Client: The target is host attachment protein: MKNIGIWLDKDKALIFKLTDDMEVFETIISNIENFHIHGGSGTRFKGGPQDVIQDSKYLEREKHQFKAYFKEIALEIENADGILIFGPAEAKDKLKKELEDSYKDINAKVKAVQIADSMTDNQVKAWVRDFFKSN

The starting minibinder is: SMNPFEKALYAFYQMLDAKLEELQEQHAEAEAAGDKEEAEKLDAQIRALLAIMRPIVRYLHDNQ

Backbone model:
């Protein structure tokens, strides 16, 4: 039985993998940048076409960064029998949506999506162990 | 049950994981001290170690 728990936010994914014989933990760091509004940074064309083009470029880059982040996660979890997804904010829900849309075989293995505050690596491990203990 | 190679590889993974924890503690100390140069160096080391560990974790998990 290959069970995987994933705690994630926008900045990182903490992945804890359980089998009958071993436990392994890994971290995927996202490269998602903060959105920057150039109109607020002193550009002389406040709210003009240049600001719209700049914002559109950042939004498109963020979209690609999320897709790259979720693709890395999907590669690490594709062989799981059961998957738990948890986290404090939107990233867990965005990952679930991406799995539904683009990774249907993986999505079929997702047992739950749970809200959870920021936590240490050891707290993540404990959460995942407790979730799969009733298998 | 793990064969001897898998047991050795798992032990090596555990050593790498312990080193990662050490680097993360040092990084937190550099951040708290405002030592940006040391924090950037440690961040690069952490990222390199994570990249090395990933195929090891994948092999260990996939062969169960």
């Amino acid at each position: 039985m290959k069970n995987i728990g994933i705690w994630l936010d926008k900045d990182k994914a903490l992945i804890f993998k359980l089998t009958d014989d071993m436990e392994v933990f890994e971290t995927i760091i996202s490269n998602i940048e903060n959105f920057h509004i150039h109109g607020g940074s002193g550009t002389r064309f406040k709210g003009g076409p240049q600001d719209v083009i700049q914002d559109s470029k950042y939004l498109e880059r963020e979209k690609h960064q999320f897709k790259a982040y979720f693709k890395e996660i999907a590669l690490e979890i594709e062989n799981a029998d059961g998957i738990l997804i948890f986290g404090p904010a939107e990233a867990k829900d965005k990952l679930k949506k991406e799995l539904e849309d683009s990774y249907k075989d993986i999505n079929a293995k997702v047992k739950a999506v749970q809200i959870a505050d920021s936590m240490t690596d050891n707290q993540v491990k404990a959460w995942v162990r407790d979730f799969f203990k009733s298998n | 049950s793990m064969n001897p190679f898998e047991k050795a590889l798992y032990a090596f993974y555990q050593m790498l994981d312990a080193k990662l924890e050490e680097l993360q503690e040092q990084h937190a100390e550099a951040e708290a001290a405002g030592d940006k140069e040391e924090a950037e160096k440690l961040d690069a080391q952490i990222r390199a170690l994570l990249a090395i560990m990933r195929p090891i974790v994948r092999y260990l998990h996939d062969n169960q």

Consultant: All structures and binding outcomes here are computational predictions, and none has been measured.

Client: What do Leu50Phe and Leu60Phe, both in the binder's second helix, do?

Consultant: They make a much poorer predicted binder. Leu50 originally rests against target Thr27 and Ile29, and Leu60 against target Met22. With both phenylalanines, the binder cannot be placed reliably. Extra bulk may be responsible, but this candidate doesn't show at which position.

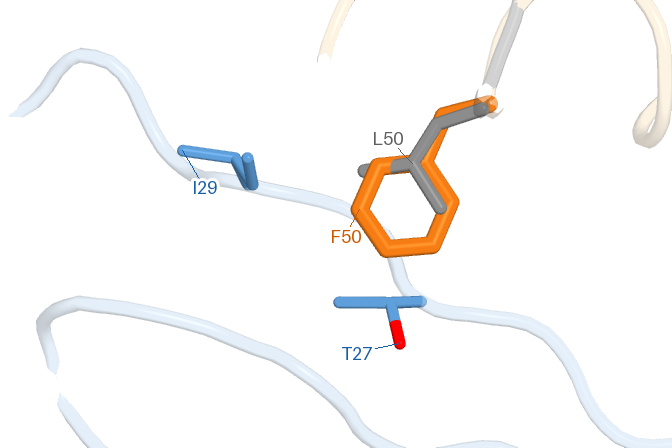
Leu50Phe is overlaid on the earlier pose near target Thr27 and Ile29, with the old side chain gray, the new one orange and target residues blue. Each close-up shows one of several predicted models, with close polar atoms joined by dashes; some don't hold up in repeat predictions, and the text doesn't count them.

Client: What about Leu50Lys, Arg58Trp and His61Gln, along the same helix?

Consultant: Predicted affinity decreases sharply, leaving no dependable binding arrangement. In the starting binder, Arg58 forms a salt bridge with target Glu76, and His61 nestles against target Lys2, Ile4 and Lys17. Removing that positive charge, replacing the histidine ring or putting a charge beside target Ile29 could each contribute.

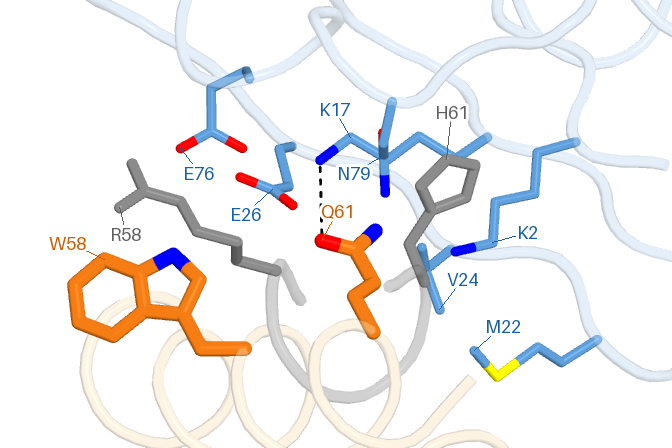
His61Gln and Arg58Trp are shown with target Lys2, Lys17, Glu26, Glu76 and Asn79.

Client: And Leu50Trp, Arg58Leu and Leu60Val?

Consultant: This combination is predicted to be very harmful. Leucine cannot replace the salt bridge to target Glu76, tryptophan adds bulk by target Ile29, and valine has less reach toward target Met22. The complex is too uncertain to say which matters.

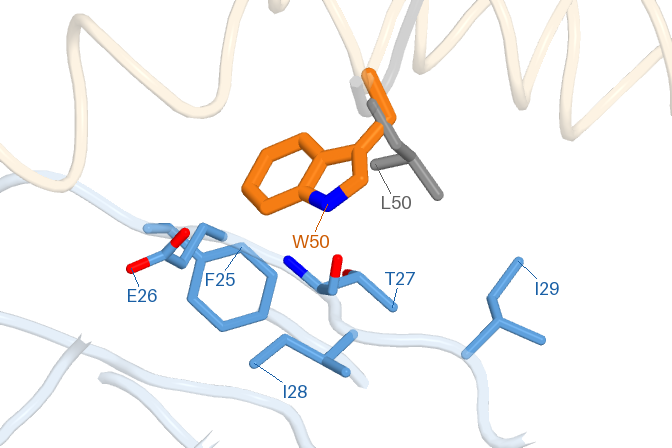
Leu50Trp is overlaid on the earlier pose beside target Phe25 through Ile29.

Client: How does Asp62Thr fare, near the end of the second helix?

Consultant: Predicted affinity decreases. Threonine keeps the backbone hydrogen bond to target Lys2 but loses aspartate's hydrogen bond to target Asn79, perhaps because its hydroxyl has less reach.

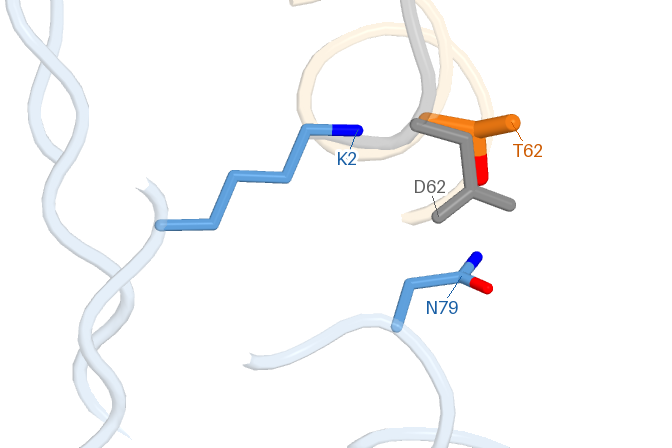
Asp62Thr is shown with target Lys2 and Asn79.

Client: What does His61Gln do alone?

Consultant: It gives a far poorer predicted binder, with no trustworthy placement. Flexible, polar glutamine probably cannot reproduce the flat surface that histidine presents to target Lys2, Ile4 and Lys17. This mutation could alone account for the earlier triple containing it.

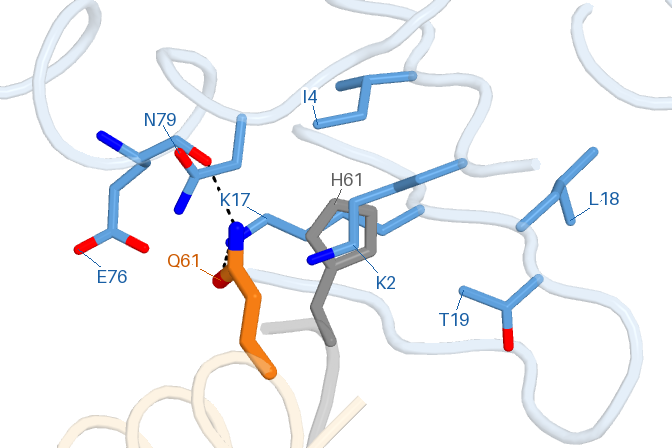
His61Gln appears among target Lys2, Ile4, Lys17 and Thr19.

Client: And Val57Asp, one helical turn earlier?

Consultant: It is predicted to be very harmful, and the binding geometry becomes uncertain. Val57 sits against target Lys17, Val24 and Glu26. Aspartate would likely bury a negative charge beside that glutamate while giving up nonpolar contact. The start remains the best design so far.

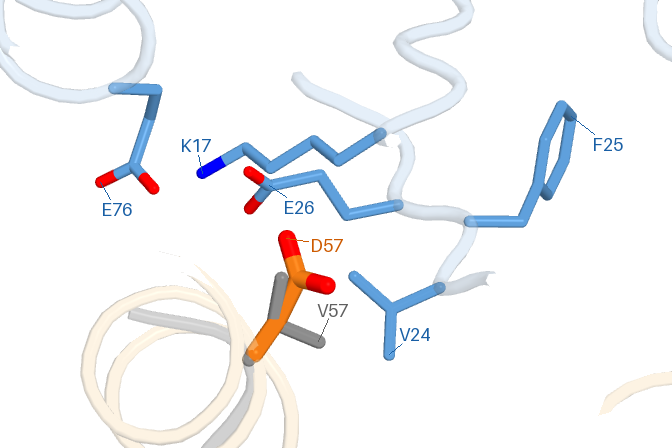
Val57Asp is overlaid on the earlier pose near target Lys17, Val24 and Glu26.

Client: What happens with Leu50Phe and Asp62Asn?

Consultant: Predicted affinity increases, and both mutations carry forward. Phe50 keeps leucine's contacts with target Thr27 and Ile29. Asn62, similar to aspartate in shape but neutral, retains the hydrogen bonds and now also lies against target Asn79. Binder Arg54 switches its salt bridge from target Glu72 to Glu26 and hydrogen-bonds to the target's Thr27 backbone. Neither mutation earns sole credit, but Phe50 being tolerated here casts suspicion on Leu60Phe in the first candidate.

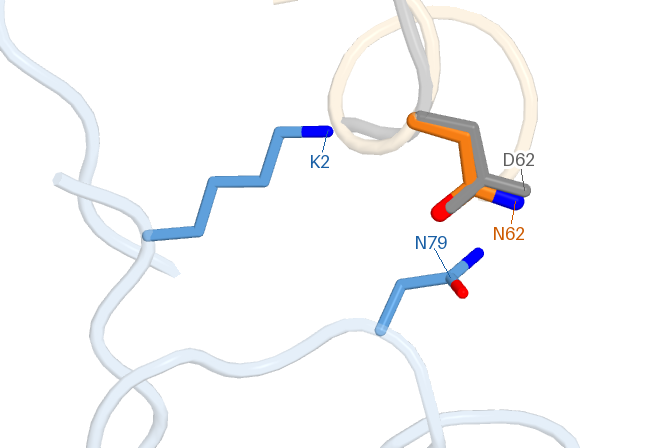
Asp62Asn is shown with target Lys2 and Asn79.

Client: What does His61Phe do on that background?

Consultant: It makes a much better predicted binder, now the best design so far. Phe61 keeps the contacts with target Lys2, Ile4 and Lys17, adds target Thr19 and Ala80, and gains a backbone hydrogen bond to Lys2. The larger nonpolar ring probably fills this patch better, since even lysines offer hydrocarbon stems. Elsewhere, binder Met2 and Arg54 pick up contacts with target Met22 and Ile28, respectively.

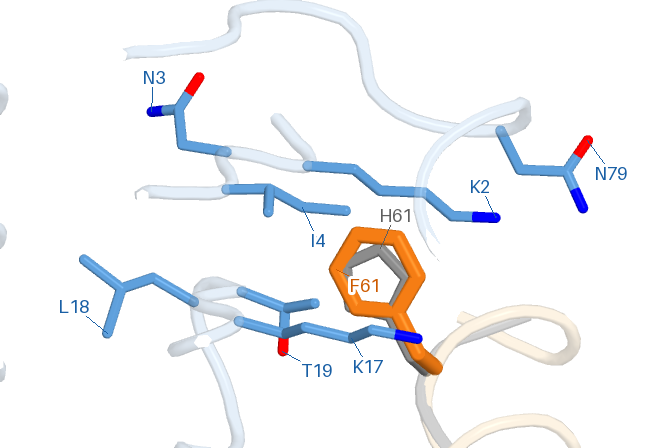
His61Phe appears among target Lys2, Ile4, Lys17 and Thr19.

Client: How about Arg58Asn with Gln64Asn, at the binder's tail?

Consultant: Predicted affinity decreases greatly. Asn58 hydrogen-bonds to target Lys17 and Glu76, but gives up arginine's salt bridge to Glu76 and its contact with target Leu75. Asn64 still touches target Met22 but no longer target Thr19. The contacts just gained by binder Met2 and Arg54 also disappear. The new hydrogen bonds apparently cannot offset the lost reach and charge.

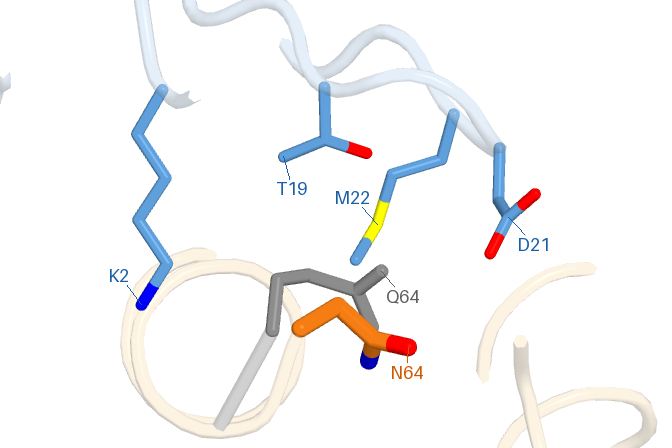
Gln64Asn is shown with target Lys2, Thr19, Asp21 and Met22.

Client: And Lys19Arg, in the binder's first helix?

Consultant: It is predicted to be harmless, but brings no gain and isn't kept. Both residues are positive, and neither has a consistent target contact.

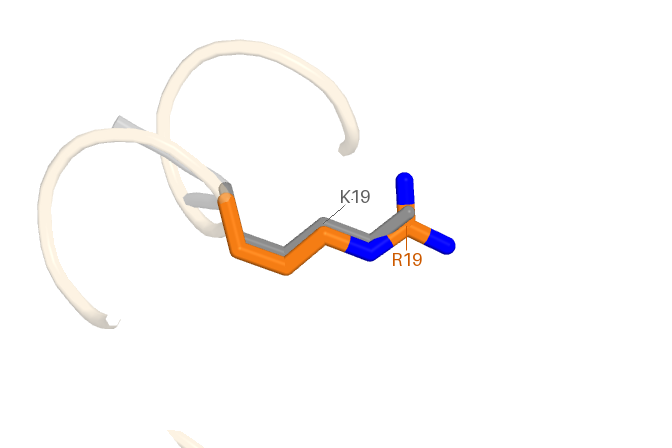
Lys19Arg is shown with no target residue close enough to draw.

Client: What about Asn3Pro, in the binder's opening loop?

Consultant: Predicted affinity is essentially unchanged, so Asn3 stays. Neither residue engages the target steadily, and an added contact between binder Phe61 and target Asn79 brings no evident benefit.

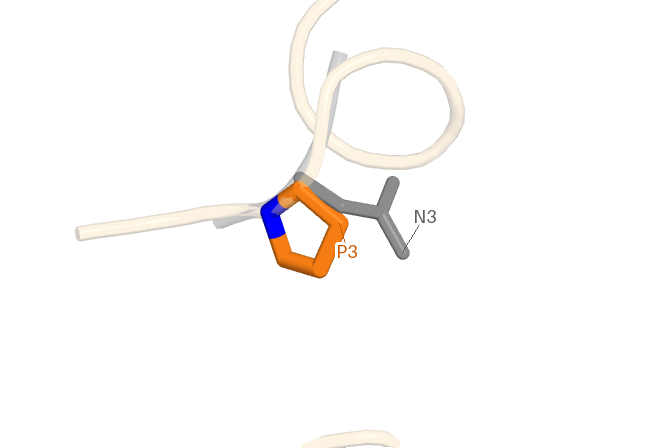
Asn3Pro appears without any target residue in drawing range.

Client: What comes of Val57Phe, Arg58Tyr and Leu60Ala?

Consultant: That candidate is a far poorer predicted binder, without a reliable docked position. Phenylalanine may crowd valine's site by target Val24, tyrosine cannot form the salt bridge to target Glu76, and alanine offers target Met22 little surface. Their effects cannot be separated.

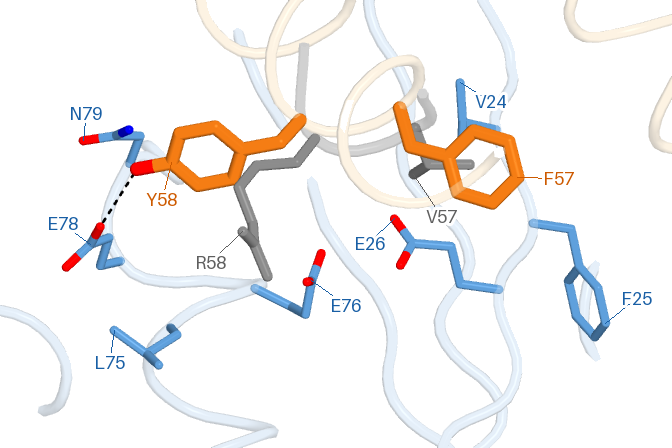
Val57Phe and Arg58Tyr are shown with target Val24, Glu26, Leu75 and Glu76.

Client: And Tyr13Leu, in the first helix, with Phe61Leu?

Consultant: Together they are predicted to be very harmful, and no convincing complex emerges. Binder Tyr13 normally leans on target Val24 and hydrogen-bonds to the target's Phe25 backbone, a bond leucine's side chain cannot make. Leu61 may also fill the patch around target Ile4 less well than a ring does.

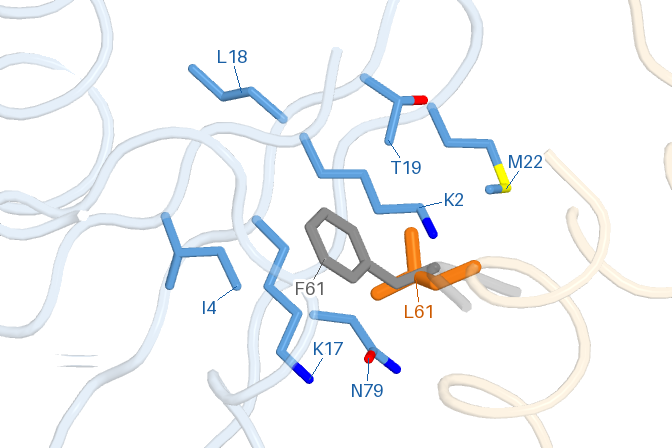
Phe61Leu appears among target Lys2, Ile4, Lys17 and Thr19.

Client: What about Glu6Ser and Glu22Gln in the first helix, plus Ala51Glu in the second?

Consultant: The trio is predicted to be helpful and joins the best design so far. None of these positions touches the target steadily, before or after, so the contacts don't explain the gain.

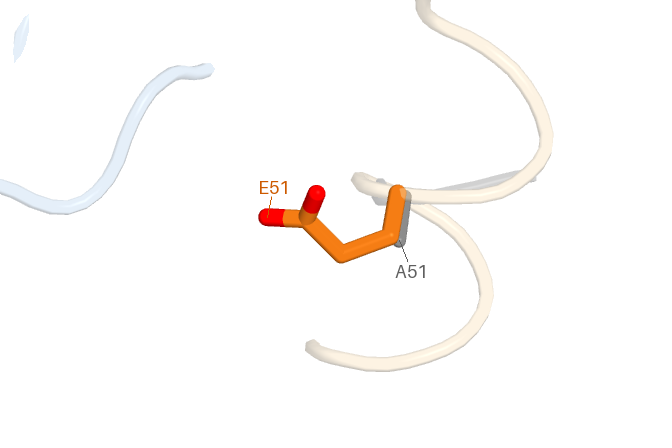
Ala51Glu is shown with no target residue near enough to include.

Client: How do Arg47Ile and Phe50Ile fare in the second helix?

Consultant: Predicted affinity decreases. Arg47 only grazes target Ile29 and Asn31, and Ile47 makes no lasting contact. Ile50 keeps target Thr27 but loses Ile29, while binder Asn62 fits less closely against target Asn79. Uncovering the target's nonpolar Ile29 is a plausible cost, to which both mutations may contribute.

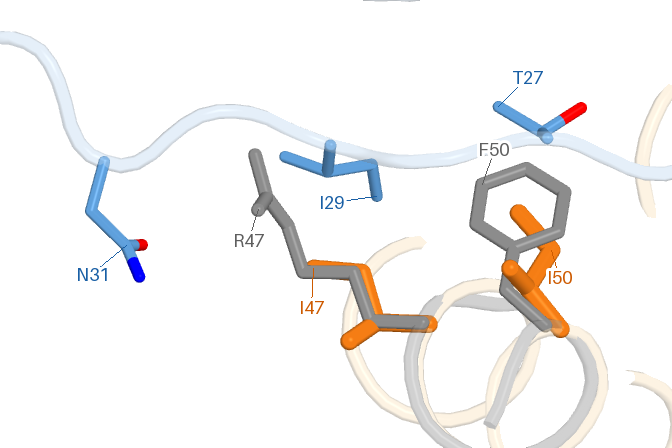
Phe50Ile and Arg47Ile are shown with target Thr27, Ile29 and Asn31.

Client: And Lys7Gln, in the first helix?

Consultant: It is an equally good predicted binder, more or less, and isn't adopted. The charge is removed at a position without a steady target partner either way.

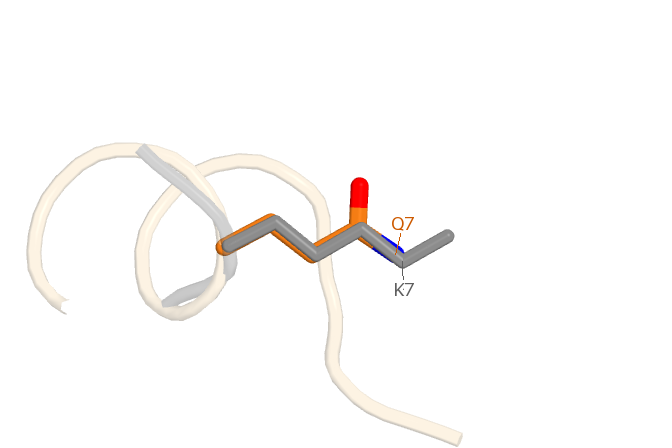
Lys7Gln appears with no target residue close enough to draw.

Client: What about Phe50Leu with Leu60Val?

Consultant: The pair is predicted to be harmful. Leu50 still meets target Thr27 and Ile29, and Val60 still meets target Met22. However, binder Phe61 loses its backbone hydrogen bond to target Lys2 and trades target Ala80 for Leu18. The smaller side chains may let the helix settle differently.

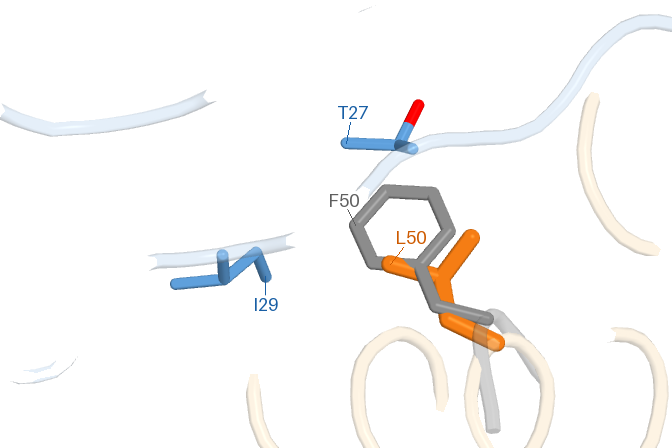
Phe50Leu is shown with target Thr27 and Ile29.

Client: And Tyr13Phe with Phe61Thr?

Consultant: Predicted affinity decreases steeply. Phe13 stays against target Val24 but, lacking the hydroxyl, loses the bond to the target's Phe25 backbone. Thr61 keeps the backbone hydrogen bond to target Lys2, yet its packing shrinks to target Lys17 alone. Nearby contacts shift too, with binder Arg58 leaving target Leu75. Either mutation could be costly.

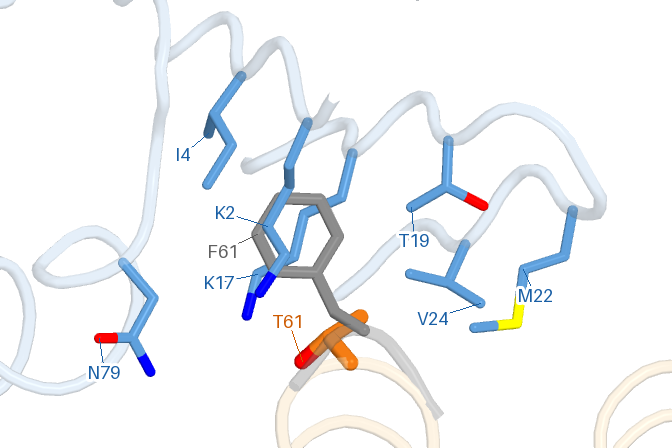
Phe61Thr appears among target Lys2, Ile4, Lys17 and Thr19.

Client: Which design is best overall?

Consultant: The one carrying Glu6Ser, Glu22Gln, Leu50Phe, Ala51Glu, His61Phe and Asp62Asn. It is a much better predicted binder than the start, with a confidently modelled interface: SMNPFSKALYAFYQMLDAKLEQLQEQHAEAEAAGDKEEAEKLDAQIRALFEIMRPIVRYLFNNQ

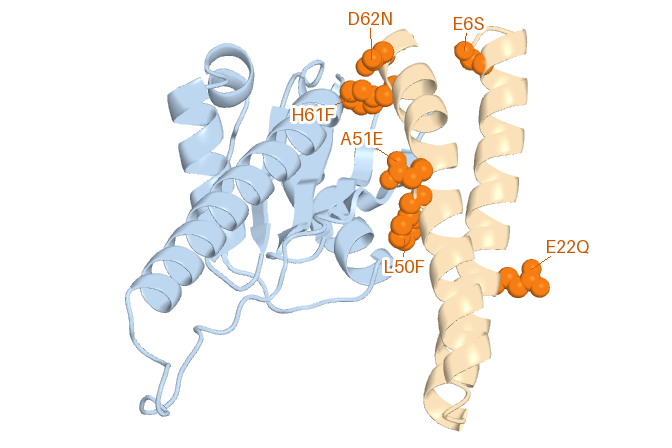
The final complex shows the target in pale blue and the binder in pale orange, with side chains that differ from the start as orange spheres.

Client: So what does this target want from a binder?

Consultant: Most clearly, the predictions favor phenylalanine at binder position 61, against target Ile4 and the neighboring lysines. They also favor compact, nonpolar Val57 and a residue at 62, such as asparagine, that hydrogen-bonds to target Asn79.

With less certainty, because those mutations come in groups, they favor Phe50 covering target Thr27 and Ile29, Leu60 on target Met22, positive Arg58 pairing with target Glu76, and Tyr13 bonding to the target backbone. Binder Tyr10 and Arg54 also contribute modelled contacts, but are never varied.

The predictions argue against aspartate at 57, glutamine at 61 and threonine at 62, and against combinations that remove the ring at 61 or the arginine at 58.